# A nanobody at the strand surface of a C1q domain-containing protein

The target was a C1q domain-containing protein from Chryseobacterium, and the sequence used may represent one domain of it. The site was a patch of β-strands and adjoining loops, where hydrophobic side chains lay among polar and charged ones.

Target sequence: MKKSILLILLGGFMYAQNGSVGIGITSPDPSAILDVKATNKGVLLPVVSLTSTADVTTVANPKTGFIVYNKAIVGSGTNAVDKGVYAFNGTVWEKMWSKTNIQAEVDKIPFITPVFAASNIGTSASIAANTITNLTFNTLYQNSPAGAQGAAGVFTGYTIQKAGGYVISYAVDIRNTSGDIDSGALVFVQKNGNNVCTYGTDKRYQFGGVSSTCTLRLALGDVITFRAQSSNTAYQIANTNVSISRISNN

Starting nanobody (VHH) sequence: QVQLVESGGGSVQAGGSLRLSCAASGNISSLKIMGWFRQAPGKEREGVAALRTDNGKTYYADSVKGRFTVSLDNAKNTVYLQMNSLKPEDTALYYCAAADYDIDGRSRFRFLYNYWGQGTQVTVSA

Computed backbone of the complex, before any changes:
């Protein structure tokens, strides 16, 4: 049923058809109560200064589904408001979240994000005393964001994908093979081929390794690798594991 | 990486003197401690002298104290071992060592050094 009513009034001219209102369009979509069409214009919402999310006085007796732009930055805790689009839910004003607003809230959450975790299962051939050995890993547990160095089955480390604070942990089984003589077992964390965190322990016997952690500030593109050594004895590298976790943004 | 090359070894009669040199190359600004070790025939390797690169503090094994002096020439990146009043017991292969991380002074003669030279022979005849 189509009813067309042409109204000419002082100060205005409106078209109403099937109860719909068109702005910039003369034949609104039948399913739209308000159909707004433009290629170079927006809708300016009512600009208000809310005193809190519970404010029912600035916009008196607000209805569920009211939408405003709030310009005020006031309050504390769960009732605080800041600049943005708000919708009334029947009880409080809820902010419509943008990607930027969501990221800002996510950045407030404390985190530990594992980015690389790997192990090597097995025991190496004998290695001459004092030889510095590059560690490789045959098993990968974590590589996200992707940055693992080396090839499948022989991963060597990780290229940092985001600047921040990092914790690097390792355990390396170093087995002496020249009998019971005084020796040193050493593990090196390298950044771009330079030692940045080194830990060693005395040992005299076949078994015993090195486990430790180090905390570093790392930049995008920093390459983290691992080396081990036993001094004054031939040795083997047995089972190893390493992890790298980001613990802070810039 | 750091490379260490020893020189100055040789033969001398008891009571004589020798000066050993250890030239360091590569990322030498990272070094925290440098030292001398020796291995006599049929014996385990042992520490002889060490020097901290940050403050120049020196350490000596009791068997060489007062006879040996360790020193560093920063301009040449070379550590020296001056060995005076040499005894037949000082006959050994002498090794230079360095570490690029902090080694506690009580651990200065443990095998915690990560860079090692090939060694230079010192022979002291009676």
């Amino acid at each position: 049923m189509k009813k067309s009513i042409l109204l000419i009034l002082l100060g205005g001219f409106m078209y109403a058809q099937n109860g719909s209102v068109g702005i910039g369009i003369t034949s609104p979509d039948p399913s739209a109560i308000l159909d707004v069409k433009a290629t170079n214009k927006g809708v300016l919402l009512p600009v208000v200064s809310l005193t809190s999310t519970a404010d029912v006085t600035t916009v008196a007796n607000p209805k569920t589904g009211f939408i405003v732009y709030n310009k005020a930055i006031v309050g504390s805790g769960t009732n605080a408001v800041d600049k943005g689009v708000y919708a009334f839910n029947g009880t409080v004003w809820e902010k419509m979240w943008s990607k930027t607003n969501i990221q800002a809230e996510v950045d407030k959450i404390p985190f530990i994000t594992p980015v690389f975790a790997a192990s090597n299962i097995g025991t190496s051939a004998s290695i001459a005393a004092n030889t510095i050995t590059n560690l490789t890993f045959n098993t990968l547990y974590q590589n996200s964001p992707a940055g693992a160095q080396g090839a499948a089955g022989v991963f060597t480390g990780y290229t940092i994908q985001k600047a921040g604070g990092y914790v690097i942990s390792y355990a390396v089984d170093i087995r002496n093979t020249s009998g019971d003589i005084d020796s040193g077992a050493l593990v090196f964390v390298q950044k771009n081929g330079n030692n940045v965190c080194t830990y060693g322990t005395d040992k005299r016997y076949q078994f015993g390794g090195v486990s430790s952690t180090c905390t570093l500030r790392l930049a995008l593109g920093d390459v983290i690798t691992f080396r081990a050594q036993s001094s004054n004895t031939a040795y083997q590298i047995a089972n190893t594991n390493v992890s790298i976790s980001r613990i802070s943004n810039n | 990486q750091v490379q260490l090359v020893e020189s100055g070894g040789g033969s001398v009669q008891a009571g004589g003197s020798l000066r050993l040199s250890c030239a360091a190359s590569g990322n030498i600004s990272s070094l925290k401690i440098m030292g001398w070790f020796r291995q006599a025939p049929g014996k385990e390797r042992e520490g002889v002298a060490a020097l901290r690169t940050d403050n120049g503090k020196t350490y000596y094994a009791d068997s060489v104290k007062g006879r040996f002096t360790v020193s560093l020439d920063n301009a040449k990146n070379t550590v020296y071992l001056q060995m005076n009043s040499l005894k037949p017991e000082d006959t050994a292969l002498y090794y230079c060592a360095a570490a690029d991380y902090d080694i506690d002074g009580r651990s200065r003669f443990r095998f915690l050094y990560n860079y090692w030279g090939q060694g230079t022979q010192v022979t002291v005849s009676a």

Numbering runs sequentially along each chain and follows no antibody scheme. All residues named here from 130 upward belong to the target, and the rest to the binder. The complexes were computer models, so every structure and binding outcome was predicted rather than measured.

The nanobody met the site mainly through CDR3, its third complementarity-determining loop, with framework residues E44, R45 and W116 alongside. Each variant was compared with its parent sequence, the best design up to that point.

## CDR3 positions 107 and 109

The binder substitution S107Y left predicted affinity about level and was not retained. Neither the small serine nor the bulky tyrosine held a steady contact with the target. Hydrogen bonds to target S231 appeared elsewhere, from W116 and the backbone of Y113, without a clear benefit.

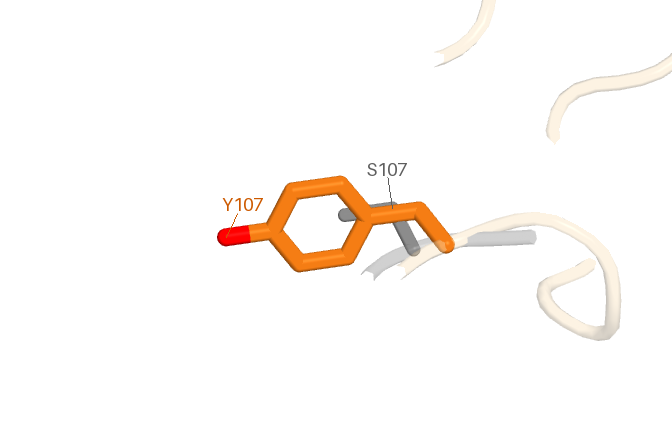
S107Y, with the old side chain in gray and the new in orange; target residues, otherwise blue, are too distant to appear. Here and below, any dashes link polar atoms that lie close in one sampled model; some don't hold up in repeat predictions, and the text doesn't count them.

With F109L, predicted affinity rose, and this variant became the parent sequence. Leucine kept the position hydrophobic while removing the aromatic ring. Neither residue engaged the target consistently, so direct contacts did not explain the gain, although an effect on loop shape was possible.

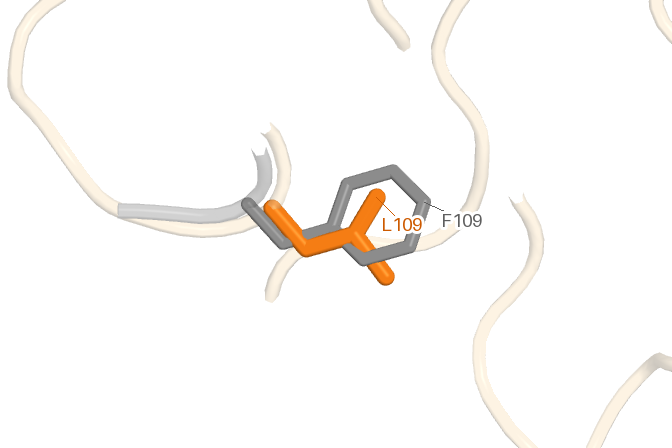
F109L, with no target residue near enough to be drawn.

## Charged and aromatic side chains of CDR3

D100K made predicted affinity fall sharply. The binder's aspartate had formed a hydrogen bond with target N195, and the lysine variant could not be placed reliably on the target. Lysine is longer, opposite in charge and unable to accept a hydrogen bond from the asparagine amide, and any of these differences could have mattered.

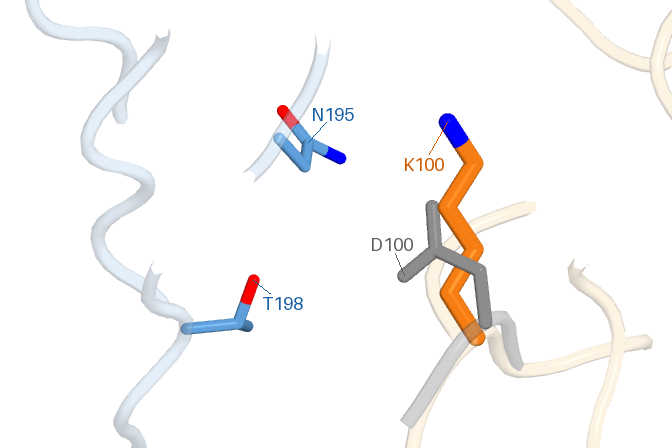
D100K laid onto the parent's pose, beside target N195 and T198.

F111Y also brought a large fall in predicted affinity. Phenylalanine had rested against target D182, S183 and N232, with a backbone hydrogen bond to S231, whereas the variant had no dependable binding orientation. Tyrosine adds only a hydroxyl, which suggested that the ring tip had little room or no suitable partner for a polar group.

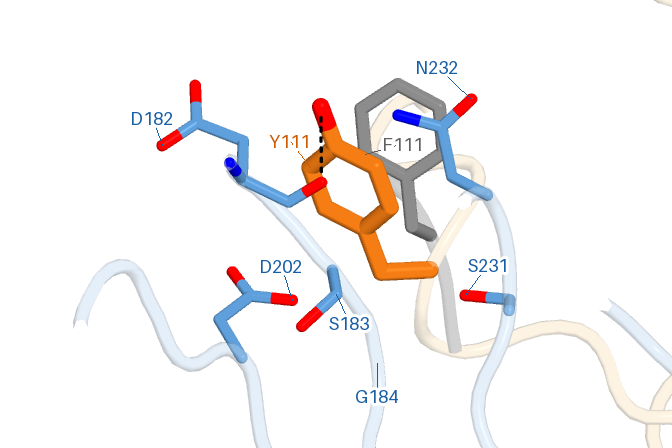
F111Y among target D182, S183, G184, D202, S231 and N232.

When S107H, R110Y and Y113A were combined, predicted affinity fell steeply, and the modelled complex became uncertain. In the parent, R110 had formed a salt bridge with target D202, S107 had grazed the same aspartate, and Y113 had brushed L186, Q229 and S231. Losing the charge pair was a plausible cause, but the three effects could not be separated.

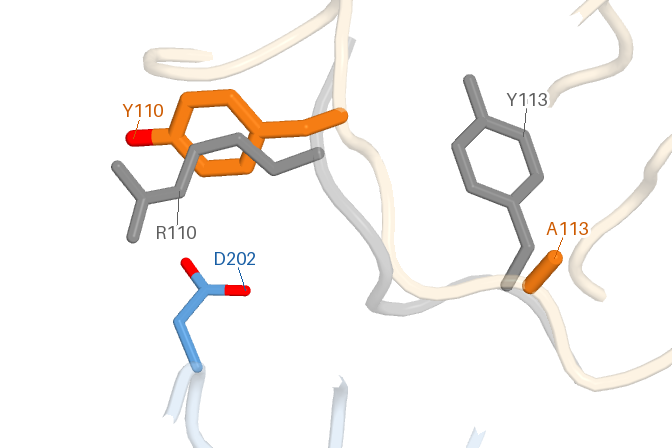
R110Y and Y113A laid onto the parent's pose, with target D202.

R110K alone sent predicted affinity far below the parent's. Arginine had both lain against target D202 and paired with its charge, and no convincing complex emerged with lysine. Positive charge was apparently insufficient: the reach of arginine, or its flat guanidinium group with several hydrogen-bond donors, probably mattered too.

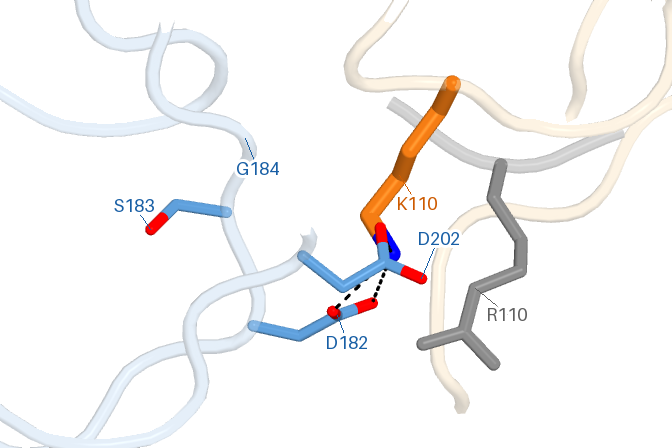
R110K with target D182, S183, G184 and D202.

## The strand surface around target L186 and Q229

On substitution of binder Y113 by glutamine (Y113Q), predicted affinity fell markedly. Both residues only skimmed target L186, Q229 and S231, but the neighbouring L112 lost its packing against G184. The tyrosine may therefore have helped to position other parts of the loop.

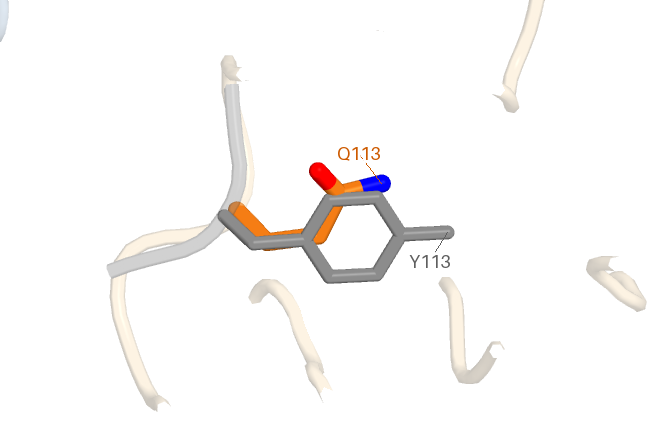
Y113Q, with no target residue within drawing distance.

Y113S likewise produced a steep fall in predicted affinity. Serine kept marginal contact with target L186 and Q229 but not S231, and binder R110 no longer packed against D202. Here too, a smaller side chain seemed to disturb the interface indirectly.

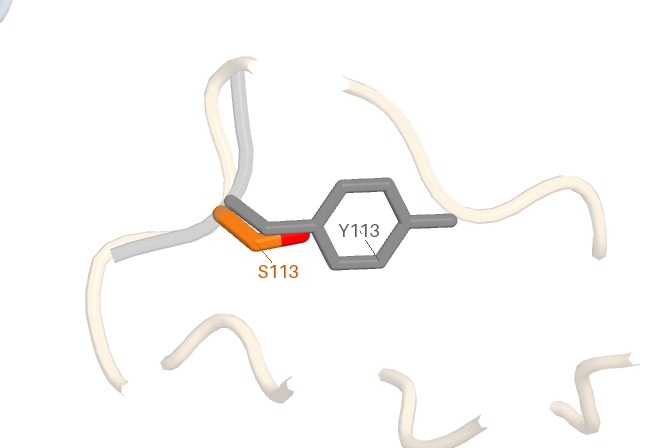
Y113S, with no target residue close enough to show.

At the next position, N114H left predicted affinity essentially unchanged and was not carried forward. Histidine preserved the asparagine's contact with target F188 and its backbone hydrogen bond to Q229, and it also reached L186. The added contact brought no evident advantage.

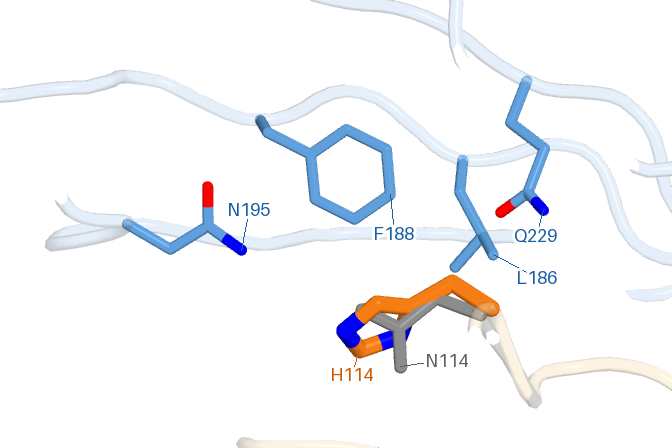
N114H beside target L186, F188, N195 and Q229.

Predicted affinity rose with N114Q, which joined F109L in the parent sequence. Glutamine touched target F188 and bonded through its backbone to Q229, just as asparagine had. Its extra methylene may have let the amide settle more comfortably by the ring, though the unchanged contacts offered no explanation.

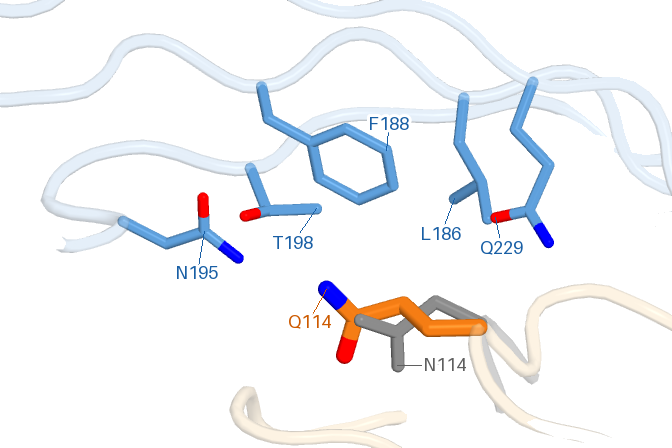
N114Q beside target L186, F188, N195, T198 and Q229.

## Target D202 and the binder's loops

S107Y was tried on this new parent, and predicted affinity fell sharply. Serine by now formed a hydrogen bond with target D202, and the tyrosine variant found no well-defined placement. Since the same substitution had earlier been neutral, its effect seemed to depend on the surrounding sequence.

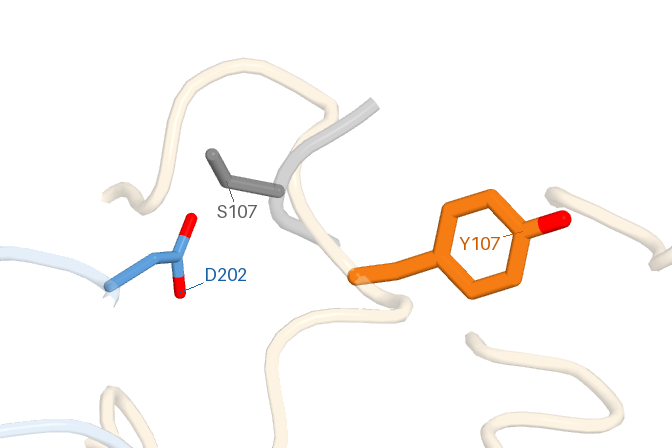
S107Y laid onto the parent's pose, next to target D202.

Y113G caused a large fall in predicted affinity. The tyrosine's contacts with target L186, Q229 and S231 had been slight, yet without it the binding geometry was uncertain. Glycine removes the side chain and frees the backbone, so the result fitted a supporting role for Y113.

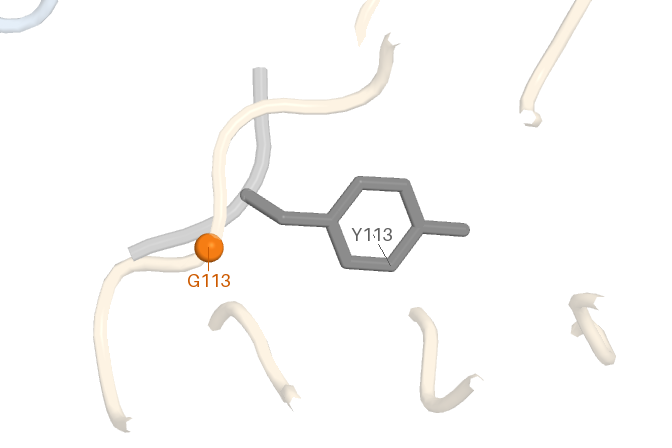
Y113G, with no target residue near enough to appear.

With I28T in CDR1 and G105S and S107Y in CDR3, predicted affinity rose, and all three entered the parent sequence. Y107 lay against target D202 in place of the serine's hydrogen bond, while positions 28 and 105 made no lasting target contact before or after. S107Y alone had fared badly on the same parent, so one or both companions presumably helped to accommodate it, perhaps by altering loop conformation.

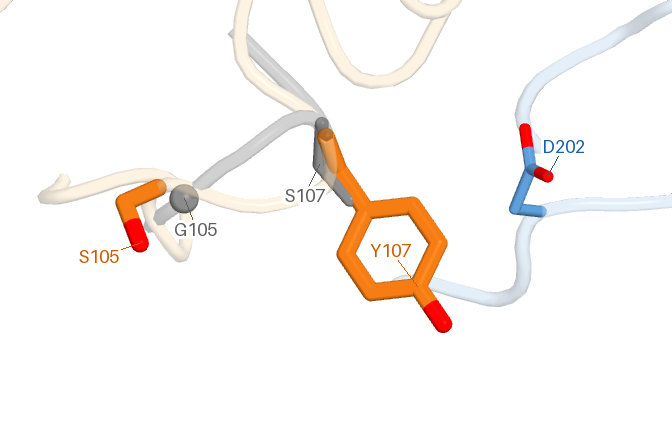
S107Y and G105S, shown with target D202.

## The aromatic positions across CDR3

The combination of Y101W, F111I and Y113N made predicted affinity fall steeply. Y101 had packed against target L186 and T198, F111 had sat by D182, S183 and N232, and Y113 had made only glancing contacts. The variant gave no trustworthy complex. Removing the rings at 111 and 113 might have been responsible, but no single substitution could be blamed.

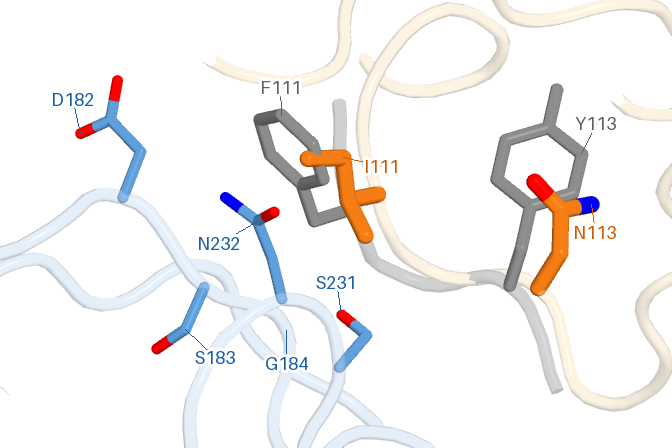
F111I and Y113N with target D182, S183, G184, S231 and N232.

For Y101W, F111L and Y113F together, predicted affinity fell, though less severely. Tryptophan extended the packing at 101 to target Y199 and G200. Leucine kept the contacts at 111 and added a backbone-to-backbone hydrogen bond with G184, while F113 touched the target as lightly as tyrosine had. Elsewhere, binder E44 gained a hydrogen bond to the D182 backbone, but packing was lost between Y107 and D202, R110 and D182, and L112 and G184. Those losses may have outweighed the gains, and the parent was kept.

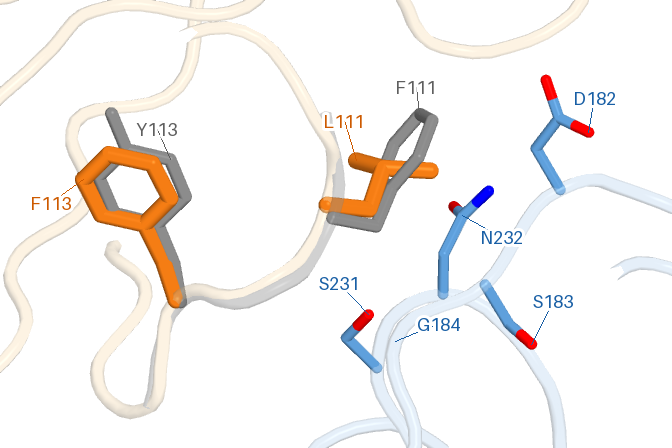
F111L and Y113F with target D182, S183, G184, S231 and N232.

## The interface as a whole

The best design carried I28T, G105S, S107Y, F109L and N114Q. Its predicted affinity was far above that of the starting nanobody, and its interface was modelled with confidence.

Final sequence: QVQLVESGGGSVQAGGSLRLSCAASGNTSSLKIMGWFRQAPGKEREGVAALRTDNGKTYYADSVKGRFTVSLDNAKNTVYLQMNSLKPEDTALYYCAAADYDIDSRYRLRFLYQYWGQGTQVTVSA

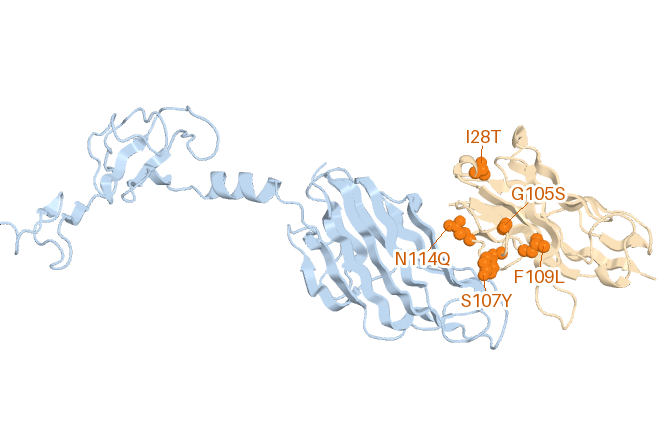
The final complex, with the target pale blue, the binder pale orange and side chains that differ from the start as orange spheres.

The predictions favored a binder that kept its central CDR3 contacts: aspartate at 100 for target N195, arginine at 110 for salt bridges with D182 and D202, and phenylalanine at 111 against D182, S183 and N232. They also favored tyrosine at 113, despite its light contact, and glutamine at 114 beside F188. Binder Y101 and L112 covered the strands around L186, Y115 met I132, and framework E44, R45 and W116 made polar contacts with R204, N232 and N130, respectively, although none of these was varied alone.

Away from direct contact, the predictions favored leucine at 109, and tyrosine at 107 against D202 was part of a gain only alongside T28 and S105. They argued against lysine at 100 or 110, tyrosine at 111, and small or polar nonaromatic residues at 113.